# Reading a minibinder's interface with an ABC transporter substrate-binding protein

The surface this minibinder covers is a patchwork of helices and loops, mixing nonpolar, polar and charged side chains. It belongs to an ABC transporter substrate-binding protein from Actinomycetes.

Target sequence: MRNARTSADHRSVDRELSGPATVSAPDTLRGPGAPTRRLTVGVFPGAGGVHLYHALDSGYFQQAGLEVNLVEVTSSDQQMTGWNDGDYDIIHTSPDHLLRGILKRDPVAVRAEGIGELAVHRRPGSPLPTDRWAVDNAQSAFAFVLRAVLADIAGSPVTDGQLVPVGGTLQRFHALPTGAVDGTTLHPPFDVLATGKGYPRLGGHLQVAPDLITNVVVTPRATGHSRHTRAYLEVCRTSTEELLTSGAGGVEAALVRHGLPAAAARAAVTGLLGPAGLSTSPEVTLRGMEAVAGLRRRFHPGWEPFCPLPSLIGPGQEG

Starting binder: MTIKEEMKELLKKFGVNFKLMAGDDDDDDDDEDLEILEFLLEEFYGDNPDVKKVLKKWRKARR

Structure prediction before any mutation:
Amino acid sequence: MRNARTSADHRSVDRELSGPATVSAPDTLRGPGAPTRRLTVGVFPGAGGVHLYHALDSGYFQQAGLEVNLVEVTSSDQQMTGWNDGDYDIIHTSPDHLLRGILKRDPVAVRAEGIGELAVHRRPGSPLPTDRWAVDNAQSAFAFVLRAVLADIAGSPVTDGQLVPVGGTLQRFHALPTGAVDGTTLHPPFDVLATGKGYPRLGGHLQVAPDLITNVVVTPRATGHSRHTRAYLEVCRTSTEELLTSGAGGVEAALVRHGLPAAAARAAVTGLLGPAGLSTSPEVTLRGMEAVAGLRRRFHPGWEPFCPLPSLIGPGQEG
Amino acid sequence: MTIKEEMKELLKKFGVNFKLMAGDDDDDDDDEDLEILEFLLEEFYGDNPDVKKVLKKWRKARR
Repeated sequence: MRNARTSADHRSVDRELSGPATVSAPDTLRGPGAPTRRLTVGVFPGAGGVHLYHALDSGYFQQAGLEVNLVEVTSSDQQMTGWNDGDYDIIHTSPDHLLRGILKRDPVAVRAEGIGELAVHRRPGSPLPTDRWAVDNAQSAFAFVLRAVLADIAGSPVTDGQLVPVGGTLQRFHALPTGAVDGTTLHPPFDVLATGKGYPRLGGHLQVAPDLITNVVVTPRATGHSRHTRAYLEVCRTSTEELLTSGAGGVEAALVRHGLPAAAARAAVTGLLGPAGLSTSPEVTLRGMEAVAGLRRRFHPGWEPFCPLPSLIGPGQEG
Repeated sequence: MTIKEEMKELLKKFGVNFKLMAGDDDDDDDDEDLEILEFLLEEFYGDNPDVKKVLKKWRKARR
């Protein structure tokens, strides 16, 4: 069976972020009779979660002694409420939420991730002062990327009155052909799909904020060092590295297996294998967190992070 | 079977995880759900005869 050989090569050879020898499968597996630990993990749905879907569908969390319940949320408010109520052991979220001090339970970022470039797309033509721009909300990191791209790349800064709260990325993509908005911020697969429908890219976050961390894994500080958090993060690492090695076909297959339409999976692949995708360093760097804070300061005058940024960086990422 | 249920059954038949594409849909706003379901079916499966039939039924009903 070719799959077993590929998996062993992927884990055992020189792609290692974890050191000269790959992590031994026995060190991450439970013997017979050991109880499985349940983890409830809150995530935003999307192709950017492909490493999680791949790990779940391949049984890698179970092999590491974890029963992962992956809860797909529809809004930042739902995720934050569920986090604050204790519904999640782990969330994957915007580091901007962390900087704002709105997450309770002493949260720390333990892994950085990429979901693909955040890119601004518009109907053809130059931006106009009458344009309406779909956002998730006016105070999000996505909205700040949109503002930065329009100011720095297009020379057309937007005003608050031009922002239209629409919702998540699918809803924002849908809003384009209805004519409800003139443009929005998208990420894979919707950036490629929007271009194909005649909504060209104006620019993206790599041009205006190249150090920006767009996504982080968050735990309570109290559990950031736990065996189960370390096992969870190791599965994230090995799943990501396996997908990078397998390339476009493997990423597409993982997305389709988890239930993305084939055309959406094909559209997502280039961005997920690009510099803001799966290859994003998992280290939560102070420089990256400073880029997140800088973006918010720029567009929210007078705002400062509620605490020193290093205090938000969890174990194993303090390097 | 409601039109919304027919649309969801088609996505399931195609192997689409609707929650992955559109998020949690347990809210009680049927019109937004139907618009998103319509969009997904048209965008990714618009050539399928069963999709064309359900969407024609939906578009007639919403007038």

Every structure and binding outcome here is computed, and none is measured. Each design modifies the best design so far. Substituted residues belong to the binder, and the partners they touch belong to the target.

## E35H+F39Y+L40E

Q: Glu35 grazes target His174, Phe39 rests against Leu170, Phe173 and His174, and Leu40 meets Leu170. Which way does E35H+F39Y+L40E shift affinity?

A: Downward; predicted affinity drops sharply. No reliable bound arrangement emerges. A charge beside nonpolar Leu170 is one suspect, but the three effects cannot be separated.

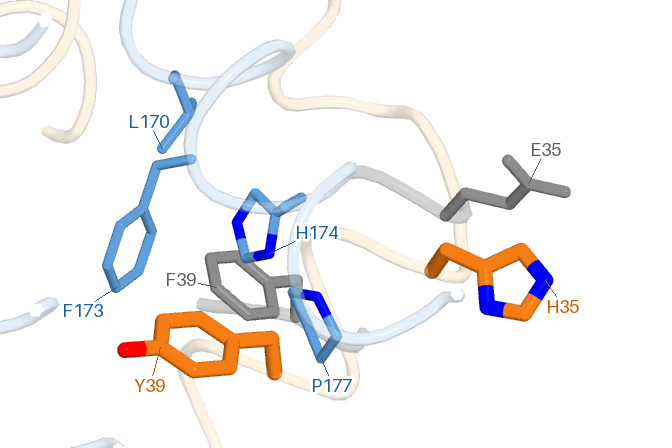
F39Y and E35H near target Leu170, Phe173 and His174, with old side chains gray, new ones orange and target residues blue. The close-ups each come from a single predicted structure, whose polar contacts are dashed; the description keeps to bonds found in a majority of the models.

## L20M

Q: Leu20 sits against target Pro45, Gly46, Tyr53, His258 and Leu260. Would L20M outcompete the starting design?

A: Yes, it is predicted to, and L20M carries forward. Met20 keeps every partner except Pro45, which binder Lys19 picks up. Binder Asn17 and Asp24 gain hydrogen bonds to Glu72 and Thr169, respectively. Flexible, unbranched methionine may let its neighbors settle better.

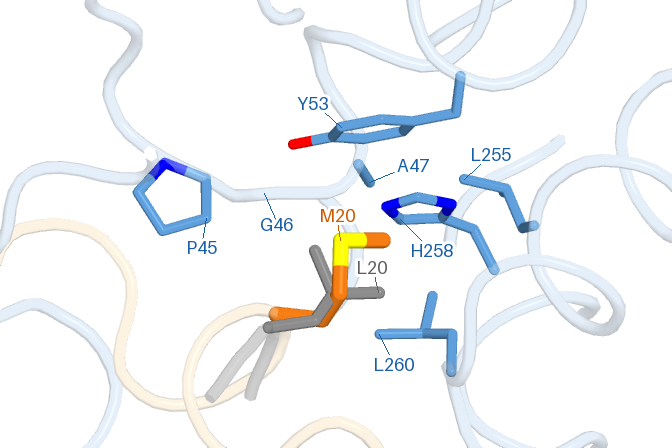
L20M among target Pro45, Gly46, Tyr53, His258 and Leu260.

## E35M

Q: Glu35, in the binder's third helix, only brushes target His174. Is E35M neutral for binding?

A: No, it is modelled as detrimental. Met35 finds no lasting partner, both newly gained hydrogen bonds vanish, and binder Ile36 leaves Gln171. The cost may be indirect.

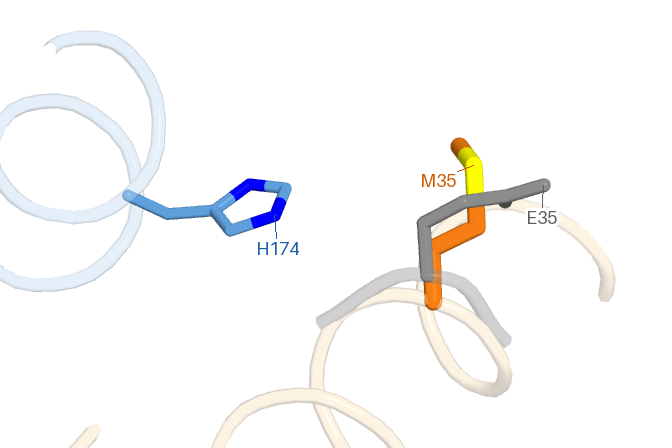
E35M beside target His174.

## D25N+D26R+L40N

Q: In the binder's acidic loop, Asp25 hydrogen-bonds to target Gln171, and Asp26 skims Thr74, Ser75, Asp136 and Gly168. Helical Leu40 meets Leu170. How does binding shift, if at all, with D25N+D26R+L40N?

A: Predicted binding shifts far downward. Arg26 gains a backbone hydrogen bond with Thr74, but Asn25 loses the Gln171 bond and Asn40 scarcely reaches Leu170. Lost nonpolar packing may contribute.

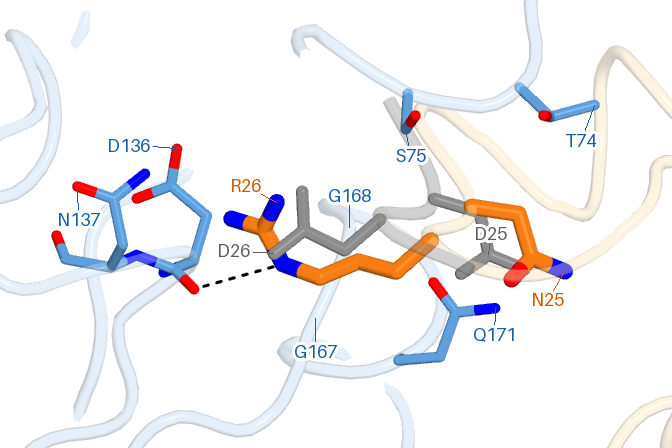
D25N and D26R near target Thr74, Asp136 and Gln171.

## M20Y+M21W+E43Q

Q: Met20 contacts target Gly46, Tyr53, His258 and Leu260. Met21 nestles against Phe190, Leu260, Pro261 and Ala264, and Glu43 forms a salt bridge with Lys197. In which direction does M20Y+M21W+E43Q move affinity?

A: Steeply downward, by prediction. Both rings keep the old partners, and Tyr20 adds hydrogen bonds to the target backbone at Gly46 and Ala47. However, the binder shifts and the salt bridge disappears. Added bulk, lost charge or both could be responsible.

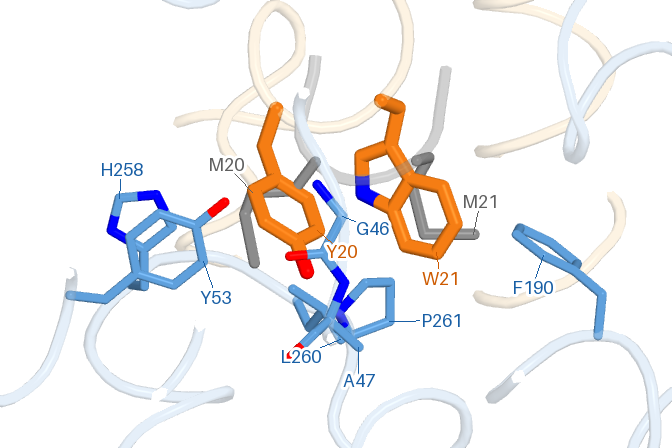
M20Y and M21W among target Gly46, Tyr53, Phe190 and Leu260.

## A22T+D28L+F44V

Q: Ala22 grazes target Leu170 and Gln171, Asp28 grazes Thr74, and Phe44 covers Leu193, Pro261, Ala263 and Ala264. Would A22T+D28L+F44V outcompete the best design so far?

A: No, it is expected to lose heavily, and it cannot be placed confidently on the target. Valine may be too short to cover phenylalanine's patch, though its effect is not isolated.

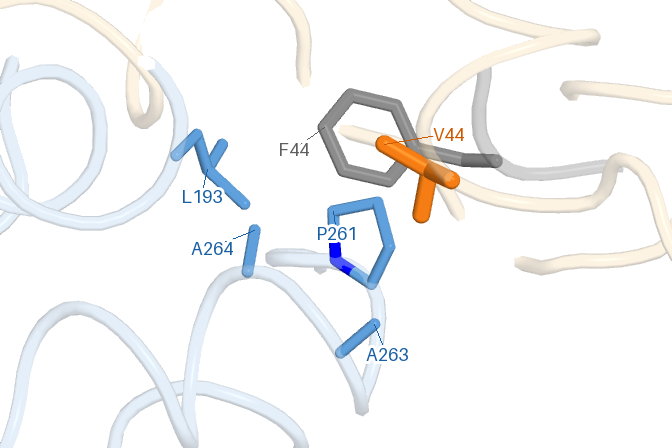
F44V against target Leu193, Pro261, Ala263 and Ala264.

## D25S

Q: Asp25 hydrogen-bonds to target Gln171. Is D25S a neutral change?

A: Yes, predicted binding is about the same. Ser25 gives up that bond and brushes Thr74, Ser75, Ser76, Gly167 and Gly168, while binder Asp24 settles against Thr169. The bond appears dispensable.

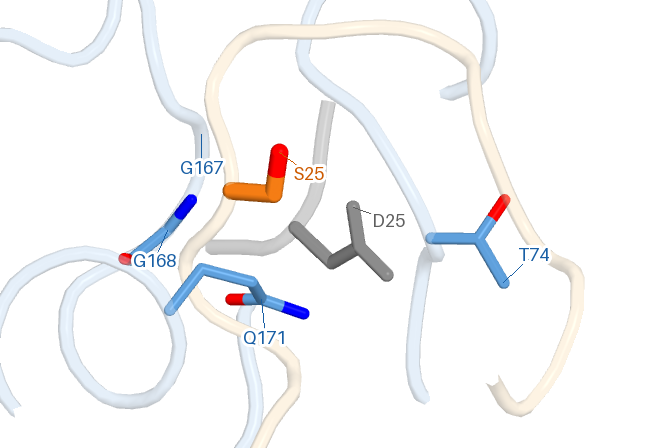
D25S near target Thr74, Gly167, Gly168 and Gln171.

## V16A

Q: Val16, in a binder loop, leans on target Pro261. What happens to binding with V16A?

A: Computed binding falls sharply. Ala16 leaves Pro261 and only grazes Gly259. Binder Met21 loses Ala264, and the hydrogen bonds to Glu72 and Thr169 go too. Valine's extra carbons probably help seat the surrounding interface.

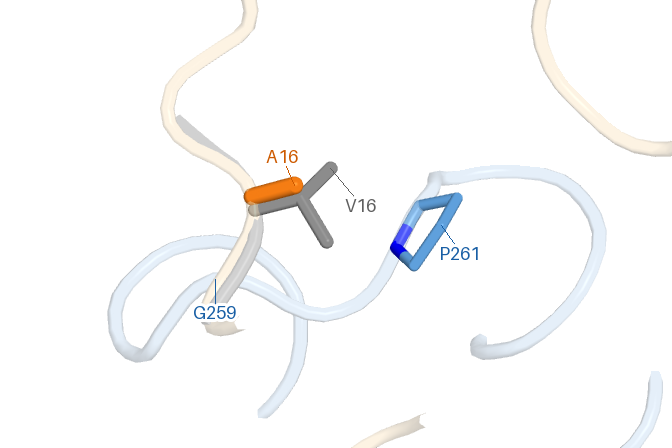
V16A beside target Gly259 and Pro261.

## M21D

Q: Met21, in the second helix, lies against target Phe190, Leu260, Pro261 and Ala264. Which way does M21D push affinity?

A: Downward; expected affinity drops greatly, and no convincing complex emerges. Aspartate is short and charged, so this nonpolar patch probably cannot repay the cost of stripping away its water.

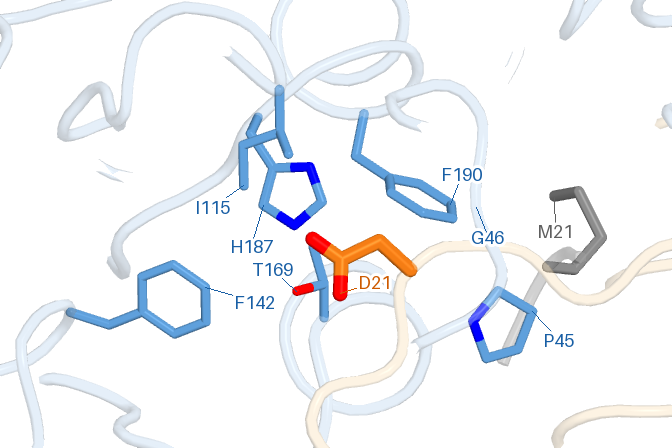
M21D laid onto the earlier design's pose, near target Pro45, Gly46, His187 and Phe190.

## D27A+D28E+Y45Q

Q: Asp27 and Asp28 skim target Thr74, while binder Tyr45 rests on Pro261. Would D27A+D28E+Y45Q beat the best design so far?

A: No, it is predicted to lose by a wide margin. Ala27 and Glu28 remain marginal contacts, and Gln45 has no steady partner. Losing the ring against proline is a plausible, unproven cause.

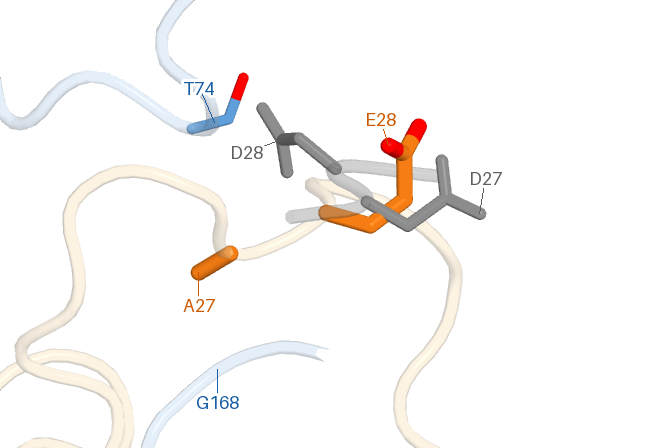
D27A and D28E near target Thr74 and Gly168, with the old binder laid onto the new pose.

## F18L+D26Q+F39S

Q: Phe18 touches target Leu170, Asp26 skims loop residues including Gly168, and Phe39 spans Leu170, Phe173 and His174. Is F18L+D26Q+F39S neutral?

A: No, the prediction is detrimental. Gln26 lies against Gly168 and Ser39 hydrogen-bonds to His174, but neither Leu18 nor Ser39 holds Leu170. The new contacts seem not to replace the aromatic packing.

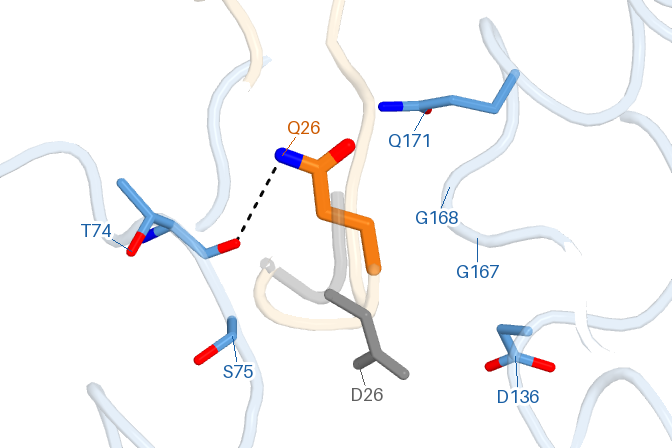
D26Q near target Thr74, Asp136 and Gly168.

## N17S+F18Y+D27T

Q: Asn17 hydrogen-bonds to target Glu72 and, backbone to backbone, Gly259. Phe18 touches Leu170, and Asp27 brushes Thr74. How does binding respond to N17S+F18Y+D27T?

A: Predicted binding shifts upward, and all three substitutions carry forward. Ser17 keeps Gly259 but loses Glu72, Tyr18 has no lasting contact, and Thr27 grazes Thr74 and Ser75. The gain may arise elsewhere: binder Ala22, Asp26 and Asp28 add hydrogen bonds to Gln171, Ser76 and Ser75, respectively. No single substitution can take the credit.

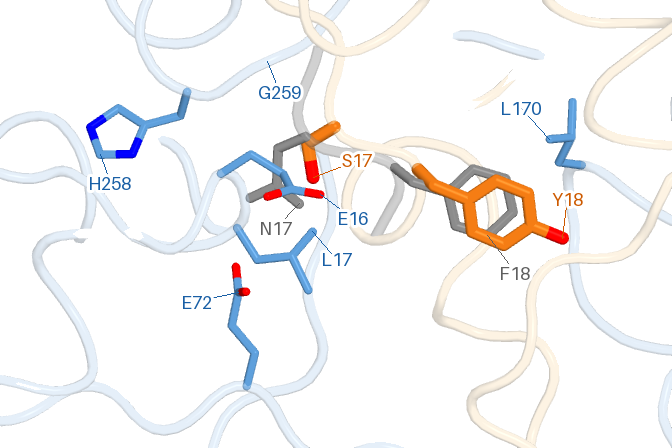
N17S and F18Y with target Glu72, Leu170 and Gly259.

## M21W+T27L+Y45D

Q: Met21 occupies the patch around target Phe190, Thr27 grazes Thr74 and Ser75, and binder Tyr45 meets Pro261. Which way does M21W+T27L+Y45D shift affinity?

A: Far downward in the prediction, with no dependable bound pose. Crowding at position 21 or charge beside Pro261 could explain this, but neither is tested alone.

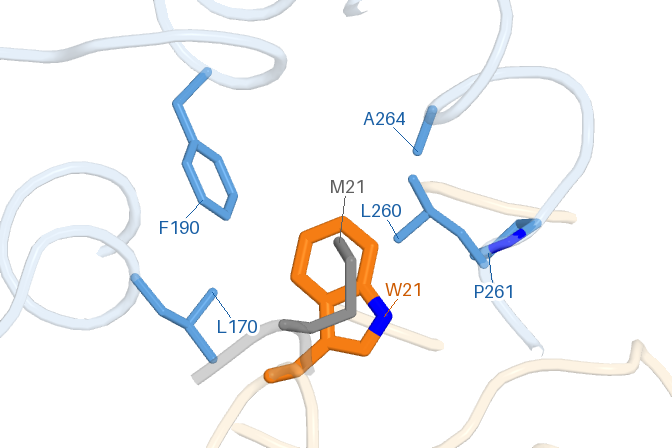
M21W among target Leu170, Phe190, Leu260 and Pro261.

## E35M on the updated binder

Q: Glu35 still only brushes target His174. Would E35M outcompete the best design so far?

A: No, it is expected to lose. Met35 now rests on His174, but binder Ala22 loses Leu170 and Asp24 loses its hydrogen bonds to Thr169. Methionine fares worse with or without a contact of its own, suggesting that glutamate helps indirectly.

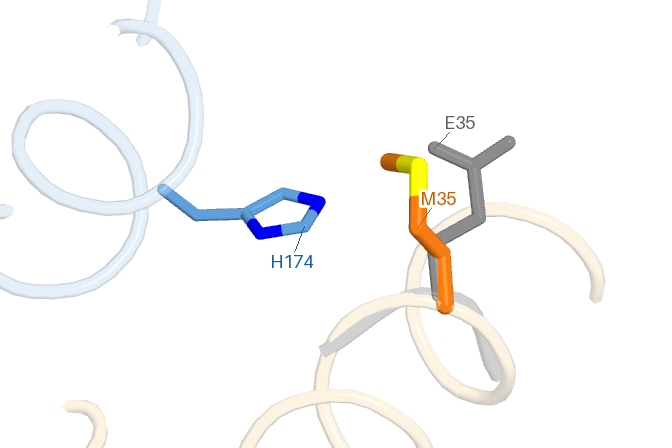
E35M next to target His174.

## D33I+I36L+R63Q

Q: Asp33 and Arg63 have no steady partners, while Ile36 contacts target Leu170, Gln171 and His174. Is D33I+I36L+R63Q neutral for binding?

A: Yes, it is modelled as roughly neutral. Leu36 keeps the same partners, and Ile33 and Gln63 remain unengaged. Binder Ala22 and Asp24 lose some contacts, apparently at little cost, so similar losses may not fully explain E35M.

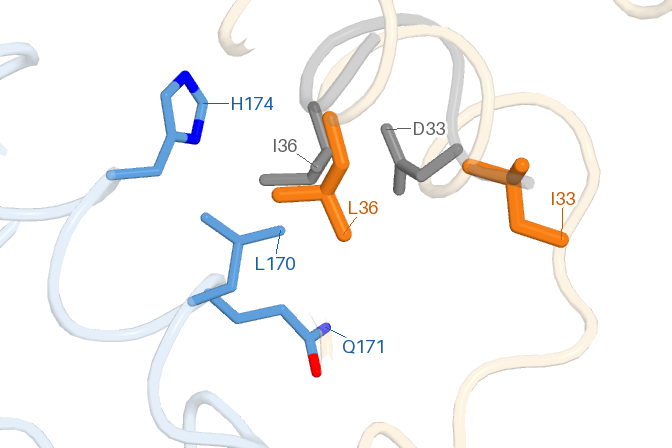
I36L and D33I with target Leu170, Gln171 and His174.

## D26N+L40I+F44D

Q: Asp26 hydrogen-bonds to target Ser76, Leu40 meets Leu170, and Phe44 covers Leu193, Pro261, Ala263 and Ala264. How does binding shift, if at all, with D26N+L40I+F44D?

A: Computed binding shifts far downward. Asn26 trades Ser76 for a backbone bond with Thr74, Ile40 retains Leu170, and Asp44 keeps only Pro261. Replacing a ring with a charge on that nonpolar patch is the likeliest cause, though it is not isolated.

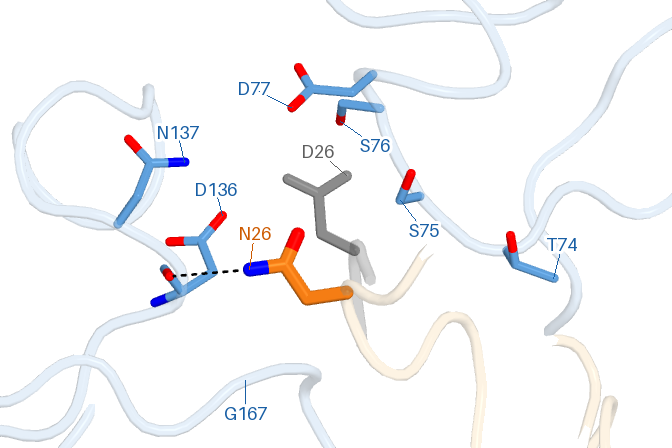
D26N near target Thr74, Ser75, Ser76 and Asp77.

## I36L

Q: Ile36 lies against target Leu170, Gln171 and His174. In which direction does I36L alone move affinity?

A: Neither; predicted affinity is essentially unchanged. Leu36 keeps those partners, although binder Ala22 loses its backbone bond to Gln171. The site seems to accept either branching pattern.

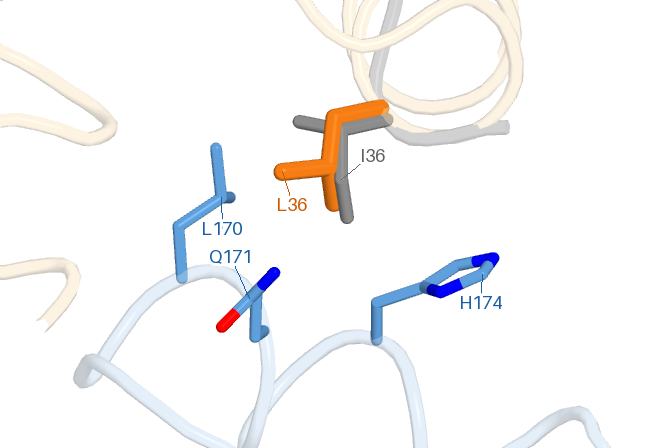
I36L against target Leu170, Gln171 and His174.

## What this target wants

The best design overall carries N17S+F18Y+L20M+D27T and is predicted to bind far better than the start, with a confidently modelled interface.

Final binder: MTIKEEMKELLKKFGVSYKMMAGDDDTDDDDEDLEILEFLLEEFYGDNPDVKKVLKKWRKARR

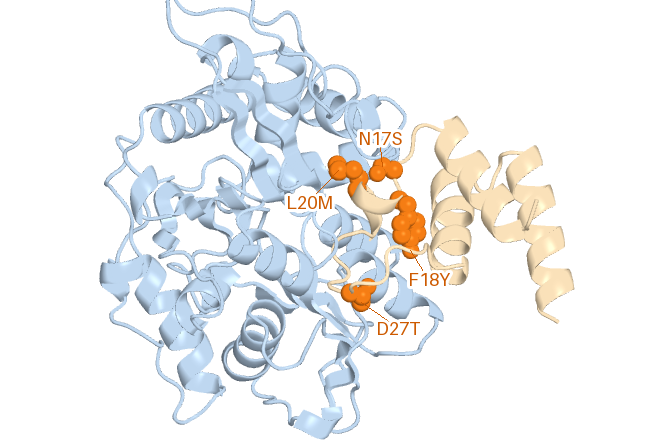
The final complex, with the target pale blue, the binder pale orange and side chains that differ from the start as orange spheres.

The predictions favor nonpolar side chains around target Leu260 and Pro261. Single substitutions give the clearest evidence: on the binder, valine beats alanine at 16, methionine beats leucine at 20, and methionine beats aspartate at 21.

Combined substitutions suggest, less firmly, keeping binder Phe44 and Tyr45 as rings against Pro261, Phe39 and Leu40 as nonpolar cover for Leu170, and Glu43 as an acid opposite Lys197. Position 36 accepts isoleucine or leucine, and position 25 accepts aspartate or serine. Both asparagine and serine at 17 preserve the backbone bond to target Gly259.

The predictions disfavor methionine at 35, along with designs that shrink the main nonpolar side chains, replace them with charges or put tryptophan at 21. An added hydrogen bond does not appear to rescue a design that gives up this packing.